Engineer: The target is a Streptomyces protein containing a pyridoxamine 5'-phosphate oxidase N-terminal domain: MTTTENNPAQERLRTARTVWLCAARAEGPPLVRATWFVFLEGVWWIGAAAGGTLVRLLERRPRATLALDGPEPLVAEGDARLRRTGFPARVRESFLAKYGWDPAIPARPGERRVLLEIAVRDWVPASLAK

The starting design is a nanobody: QVQLVESGGGSVQAGGSLRLSCAASGKINKIPYMGWFRQAPGKEREGVAALIRAVGITYYADSVKGRFTVSLDNAKNTVYLQMNSLKPEDTALYYCAASRVVLGGVLRPEGYEYWGQGTQVTVSA

Predicted complex (target, then binder):
């Protein structure tokens, strides 16, 4: 039933460079943003600016949808935790290996970083709507 | 809301095999993370093997890779741990656990919400 080496979802998670992250607003359509990510030990990890809209939305309602596009789409619904300090070394190393970039490093002086830790609550069936 | 009942523990000589079962009941349909943990006398509880239900992705501690296999029967809501090539170092109380969320990773016990009572595995030299 389960084999890591033959799992299509694991291959998609390993190879995909971006994920579409969706977060609800109080009013109007959701925020939808393509972002870099690592999927490590069953958890999505995403870096964000502390002052950005995404962080504000997730502070109020810590629910997100994450989607990988393509012929075998993968959609996960998850619960977000926001880490403002204590970014795990293994996560920072994974981002460095994948992108040559560290999510903890500010893009500009004075910018504060948040690491989004998003646990999977549910996986939406991965078939195309017809 | 979720009950977990382990079975299949016992005593076996080194090199032997055992298969643990964990029957899950209650509101399990929204529980994405399930796994096996163990605690040997005088040691902290550690992750052994775990899976993400909907996609079947599995994770293993380095000490058991290649010897243990975790699997799920969704029809029976039962998680299995097939343990082969058992060593005395595998002697421990084995716990089934399930959770809606995890903290830091799927093999980390700190965030798991539901736990079974454990089943003893003893491997003699």
């Amino acid at each position: 039933m389960t084999t890591t080496e033959n799992n299509p979802a694991q291959e998609r998670l390993r190879t995909a460079r971006t994920v579409w992250l969706c977060a609800a607003r109080a009013e109007g359509p959701p925020l939808v943003r393509a972002t870099w990510f690592v999927f490590l030990e069953g958890v999505w990890w995403i870096g964000a600016a502390a002052g950005g809209t995404l962080v504000r939305l997730l502070e109020r309602r810590p629910r997100a949808t994450l989607a990988l596009d393509g012929p075998e789409p993968l959609v996960a619904e998850g619960d977000a935790r926001l880490r403002r300090t204590g970014f795990p070394a293994r996560v920072r190393e994974s981002f460095l290996a994948k992108y040559g970039w560290d999510p903890a490093i500010p893009a500009r002086p004075g910018e504060r970083r948040v690491l989004l830790e998003i646990a999977v609550r549910d996986w939406v069936p991965a078939s195309l709507a017809k | 809301q979720v009950q977990l009942v382990e079975s299949g523990g016992g005593s076996v000589q080194a090199g032997g095999s055992l298969r643990l079962s964990c029957a899950a009941s209650g509101k399990i349909n929204k529980i994405p993370y399930m796994g096996w943990f163990r605690q040997a006398p005088g040691k902290e509880r550690e992750g052994v093997a775990a899976l993400i239900r909907a996609v079947g992705i599995t994770y293993y501690a380095d000490s058991v890779k290649g010897r243990f296999t975790v699997s799920l029967d969704n029809a029976k809501n039962t998680v299995y741990l097939q343990m082969n090539s058992l060593k005395p170092e595998d002697t421990a109380l084995y716990y089934c656990a399930a959770s809606r969320v995890v903290l830091g990773g799927v093999l980390r016990p700190e965030g798991y919400e539901y736990w079974g009572q454990g089943t003893q595995v003893t491997v003699s030299a």

How does it sit?

Analyst: Every structure here is predicted, and every outcome is computed from those structures rather than measured. Numbering is sequential along each chain, without an antibody scheme. The binder's CDR1 lies against target residues G42 and A119 to D122. CDR2 covers the target's F39, G42 and W123 and reaches its N-terminal helix, while CDR3 meets its E41, R81, R90, E117 and A119. Each round mutates the parent sequence, the best binder so far.

Engineer: What does P32->L do in CDR1?

Analyst: It scores far below the parent sequence. The proline rests against target V120 and R121, and with leucine the binder cannot be placed reliably, so the cause stays uncertain.

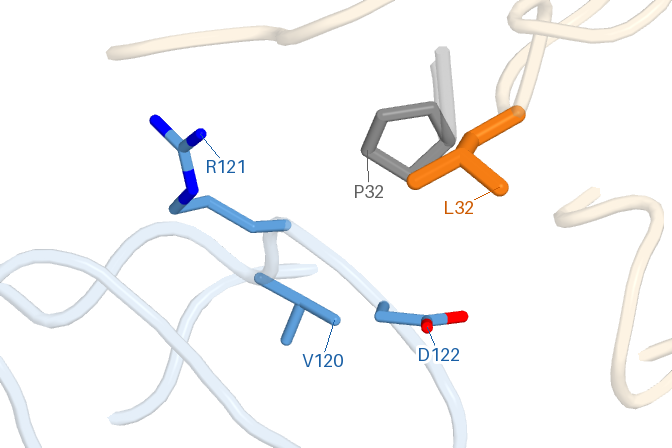
P32->L beside target V120, R121 and D122, with the old side chain gray, the new one orange and target residues blue. The close-ups each come from a single predicted structure, whose polar contacts are dashed; the text goes by what most predictions agree on, which may be fewer bonds.

Engineer: And G104->Y in CDR3?

Analyst: That scores far below the parent sequence. The glycine backbone hydrogen-bonds to target R90 and E117, whereas tyrosine yields no dependable binding mode. Such a close approach may leave little room for a side chain.

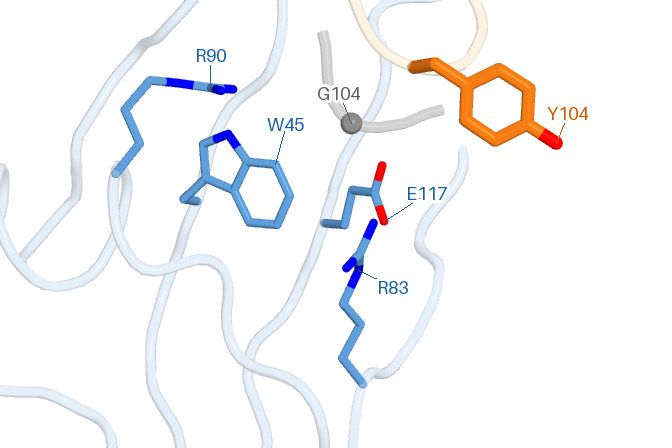
G104->Y with target W45, R83, R90 and E117.

Engineer: How does P32->W fare?

Analyst: Far below the parent sequence. Like leucine, tryptophan replaces the proline lying on target V120 and R121 and leaves the docking uncertain. Extra hydrophobic bulk seems unhelpful here.

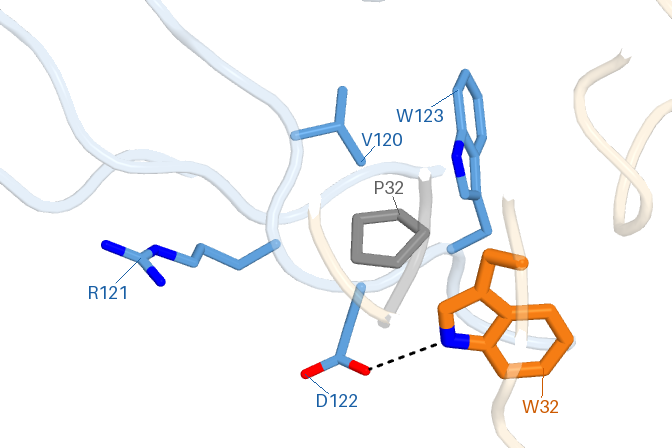
P32->W near target V120 to W123.

Engineer: What about R100->K, L103->I and R108->K, all in CDR3?

Analyst: Together they score below the parent sequence. Beforehand, R100 grazes target V120, L103 leans on target R81, and R108 forms a salt bridge with target E41. Although each swap is conservative, no trustworthy pose emerges, and none can be blamed individually.

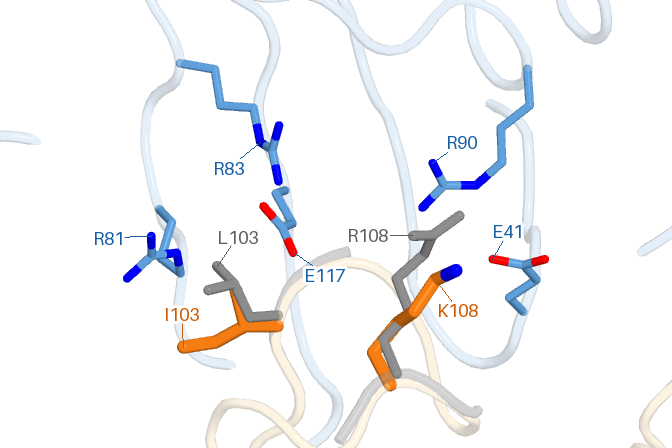
L103->I and R108->K with target E41, R81 and R90.

Engineer: What happens with Y59->R in CDR2?

Analyst: It scores far below the parent sequence. The tyrosine covers target E41 and G42 and hydrogen-bonds to the G42 backbone. Arginine might look like a partner for the glutamate, but it gives no reliable placement, suggesting that the ring's fit matters more than charge.

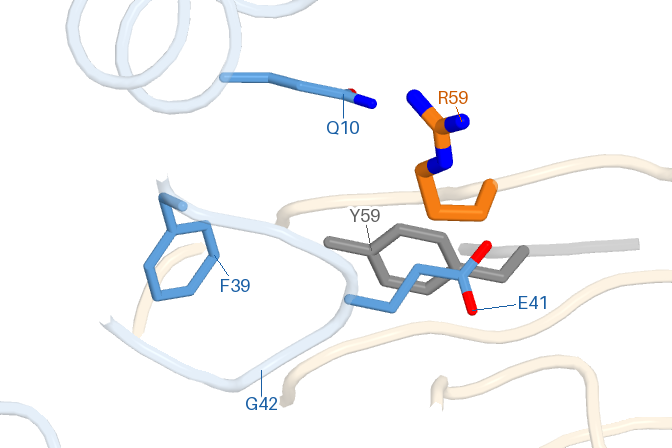
Y59->R beside target F39, E41 and G42.

Engineer: And L103->W in CDR3?

Analyst: This scores far above the parent sequence and is carried forward. Leucine rests only on target R81, while tryptophan spreads across D79, A80, R81, E117 and A119. Its broad, flat ring probably suits this surface of neighbouring strands. That apparently outweighs losses elsewhere: binder Y33 gives up its hydrogen bond to target G42, and binder I52 leaves target F39 and G42.

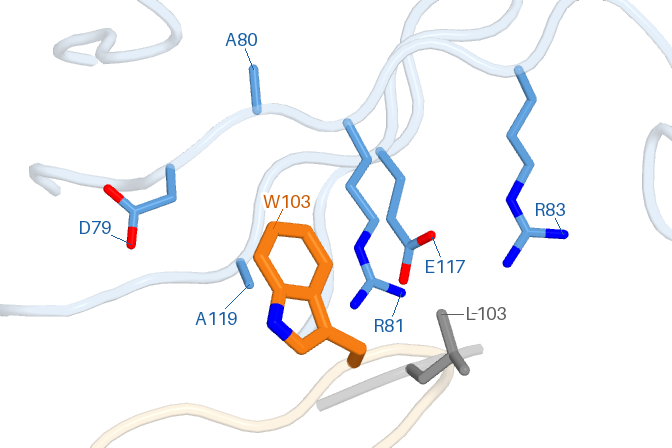
L103->W with target D79, A80, R81, E117 and A119.

Engineer: What comes of P32->N, I52->D and V106->A, one in each CDR?

Analyst: The trio scores above the parent sequence, and all three are kept. N32 hydrogen-bonds to the backbone of target R121, which the proline by now only brushes. D52 trades packing against target W123 for a hydrogen bond to it. A106 keeps the backbone pairing with target E41 and adds a bond to that residue. Binder R100 also engages target R121, though Y33 loses its bond to target V120. The added polar contacts may explain the gain, but no single mutation can take the credit.

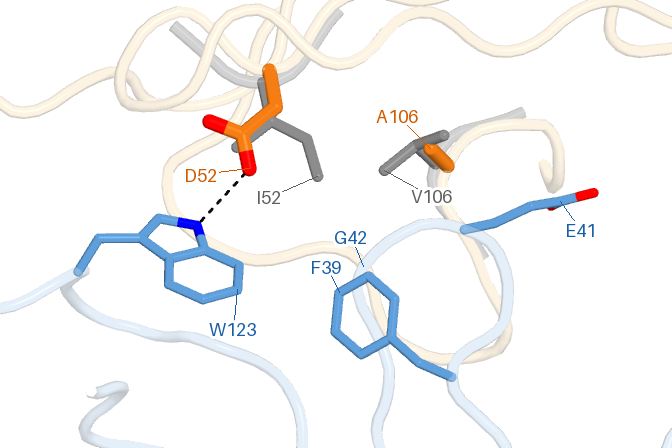
V106->A and I52->D with target F39, E41, G42 and W123.

Engineer: How about G56->F and T58->A in CDR2?

Analyst: They score about level with the parent sequence, which stays. Position 56 bonds to target N7 through its backbone, and phenylalanine does so too. A58 loses the threonine's backbone bond to target Q10, with no evident net cost.

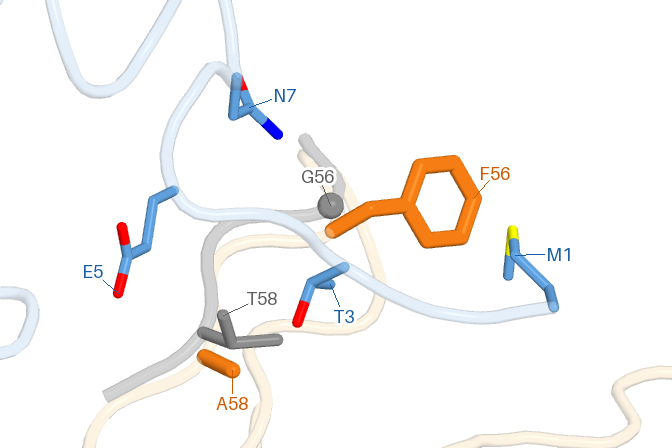
G56->F and T58->A near target M1, T3, E5 and N7.

Engineer: And D52->M with V55->I, in the same loop?

Analyst: The score is about even with the parent sequence, so neither is kept. Methionine swaps the hydrogen bond to target W123 for packing against F39, G42 and W123, while I55 repeats the valine's contacts. Binder Y33 regains its bond to target G42 as R100 loses one to target R121, so the changes may cancel.

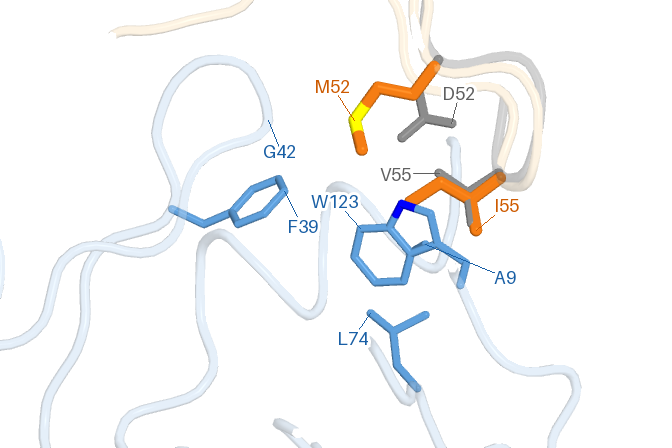
D52->M and V55->I with target A9, F39, G42 and W123.

Engineer: What do Y33->F in CDR1 and A106->S in CDR3 do?

Analyst: They roughly match the parent sequence and are not adopted. In this background Y33 simply rests on target G42, which phenylalanine can do without a hydroxyl. Serine preserves the bonds to target E41, since these come from the binder's backbone.

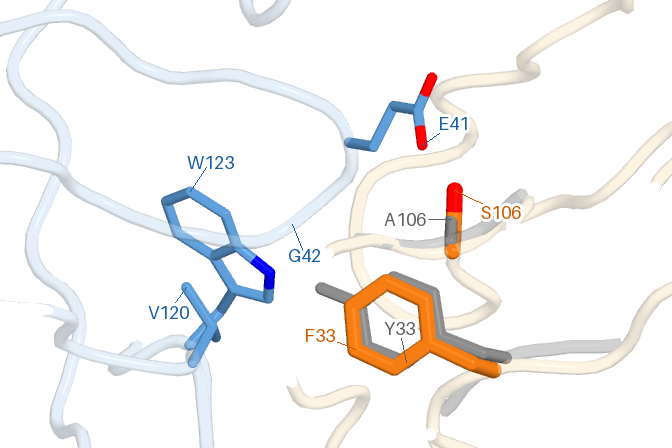
Y33->F and A106->S beside target E41, G42 and V120.

Engineer: What about D52->L and A54->G in CDR2?

Analyst: This pair scores above the parent sequence and replaces it. Leucine gives up the hydrogen bond to target W123 and nestles against F39, G42 and W123, a largely aromatic patch suited to a nonpolar side chain. G54 loses the alanine's contact with W123. Meanwhile binder Y33 bonds to the backbones of target G42 and V120, and N32 switches from target R121 to V120. Methionine reaches the same patch without a gain, so leucine's shape, the glycine or the CDR1 bonds may make the difference.

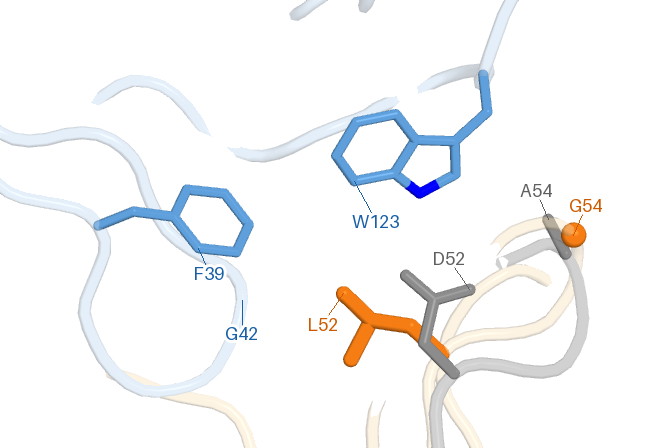
D52->L and A54->G with target F39, G42 and W123.

Engineer: How does the round with L52->N and V55->I go?

Analyst: It scores far below the parent sequence. Asparagine leaves target F39 and G42 and hardly reaches W123. The binder shifts, and its Y33 loses its bonds to the target backbone. Since I55 keeps the valine's contacts and is tolerated earlier, the lost leucine packing is the likelier cause.

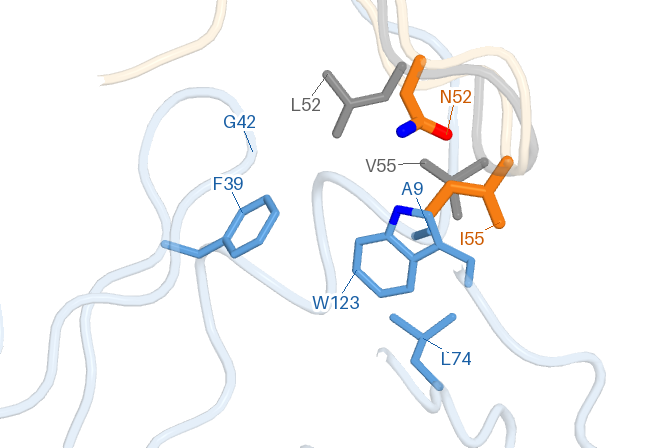
L52->N and V55->I near target F39, G42, L74 and W123.

Engineer: And Y33->H with L52->I?

Analyst: The result falls below the parent sequence. The shorter histidine only skims target G42 and V120, where tyrosine both packs and hydrogen-bonds. Isoleucine holds target F39 and W123 but misses G42, and binder Y59 stops packing there too. Either mutation could contribute.

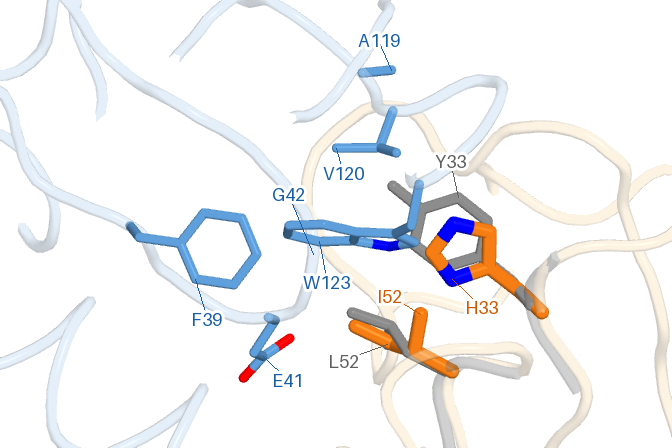
Y33->H and L52->I with target F39, G42, V120 and W123.

Engineer: What follows from N32->Y and Y59->Q?

Analyst: They score far below the parent sequence. Y32 trades the bond to target V120 for one to R121 and lies against R121 and D122, while binder R100 loses its hold on both. Q59 still touches target E41 but loses the packing and hydrogen bond at G42. The new contacts apparently fail to repay those losses.

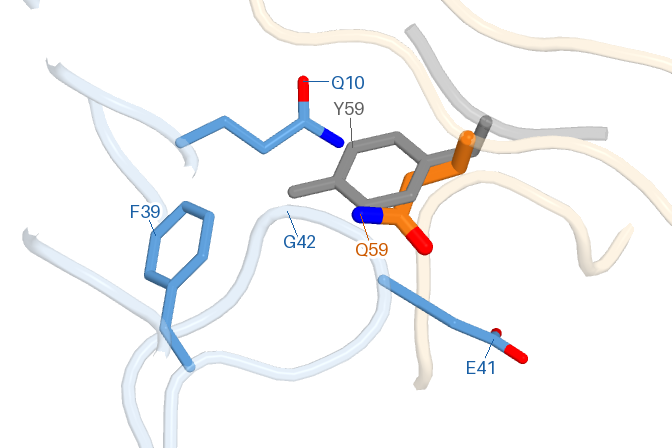
Y59->Q beside target Q10, F39, E41 and G42.

Engineer: What does V101->N do in CDR3?

Analyst: It scores below the parent sequence. Valine sits on target A119 and R121, whereas asparagine keeps A119, leaves R121 and hydrogen-bonds to D79. Binder R100 also loses its packing on target R121 and its salt bridge to D122. The added bond seems worth less than the arrangement it disturbs.

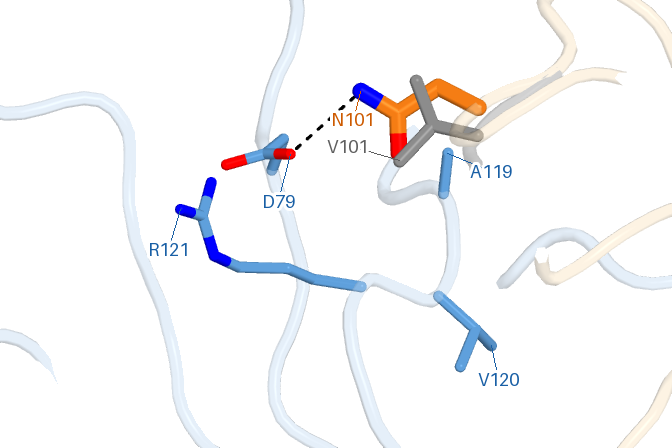
V101->N with target D79, A119 and R121.

Engineer: How about N32->R, Y33->F and R100->Q?

Analyst: That combination lands far below the parent sequence. R32 gains a salt bridge to target D122 but drops the bond to V120, and Q100 loses its own bridge to D122 while bonding to target R121. F33 cannot hydrogen-bond to target G42 and V120. Unlike in the earlier Y33->F round, the parent's hydroxyl is engaged, which may make removing it costly, though the three effects cannot be separated.

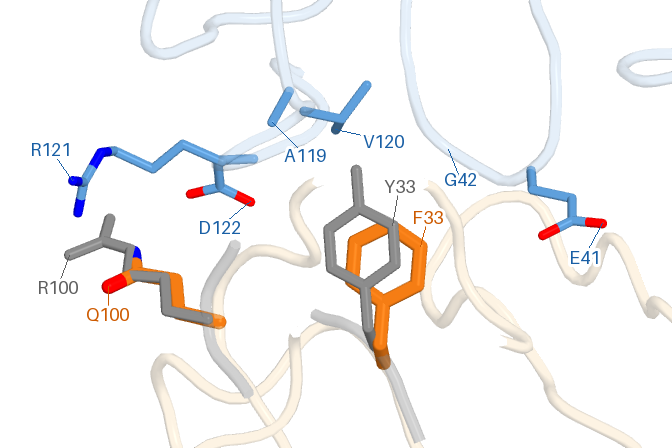
Y33->F and R100->Q with target G42, V120, R121 and D122.

Engineer: And V101->Y with G104->L in CDR3?

Analyst: They score far below the parent sequence. The valine's packing on target A119 and R121 and the glycine's bonds to target R90 and E117 give way to an unsettled prediction. This fits crowding at 104, although the tyrosine may also interfere.

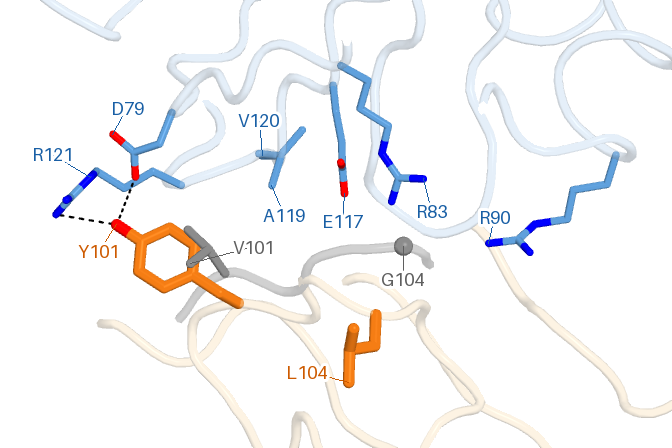
V101->Y and G104->L near target R90, E117, A119 and R121.

Engineer: What about T58->Y in CDR2 and G105->N in CDR3?

Analyst: The pair scores far below the parent sequence, with no convincing placement. T58 only grazes target T4 and Q10, and G105 target E41, V43 and R90, so lost contacts do not explain it. Added bulk or altered loop shape might.

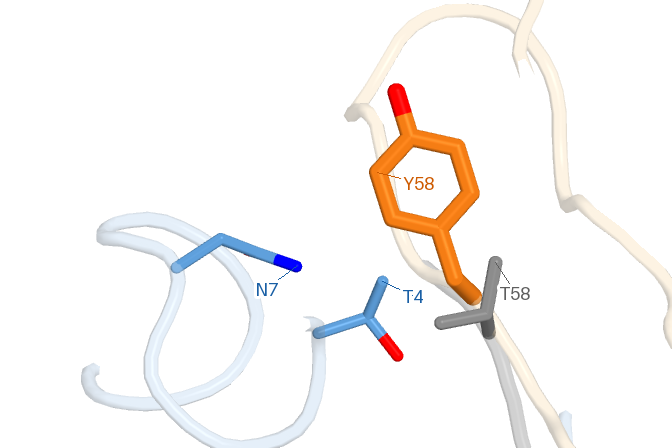
T58->Y beside target T4 and N7.

Engineer: Which design is best overall?

Analyst: The one carrying P32->N, I52->L, A54->G, L103->W and V106->A, which scores far above the start and has a confidently predicted interface: QVQLVESGGGSVQAGGSLRLSCAASGKINKINYMGWFRQAPGKEREGVAALLRGVGITYYADSVKGRFTVSLDNAKNTVYLQMNSLKPEDTALYYCAASRVVWGGALRPEGYEYWGQGTQVTVSA

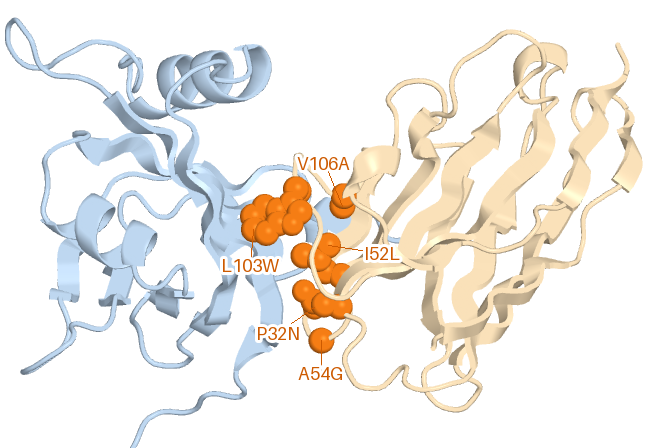
The final complex, with the target pale blue, the binder pale orange and side chains that differ from the start as orange spheres.

Engineer: What does this target want from a binder?

Analyst: The predictions favor tryptophan at binder position 103, spread over the target strands around R81 and A119, the only gain traced to a single mutation. They also favor leucine at 52 against target F39 and W123, and tyrosines at 33 and 59 that pack around target G42 while hydrogen-bonding to the backbone. Binder N32, R100 and V101 support these along target A119 to D122, supplying a hydrogen bond, a salt bridge and compact nonpolar packing. Glycine at 104 and a small residue at 106 suit backbone bonding to target R90, E117 and E41.

They disfavor bulk at 104, leucine or tryptophan at 32, and asparagine at 101. Designs that replace Y59 or remove an engaged Y33 hydroxyl also fare poorly. A new hydrogen bond or salt bridge does not by itself promise stronger predicted binding, especially when it costs existing packing.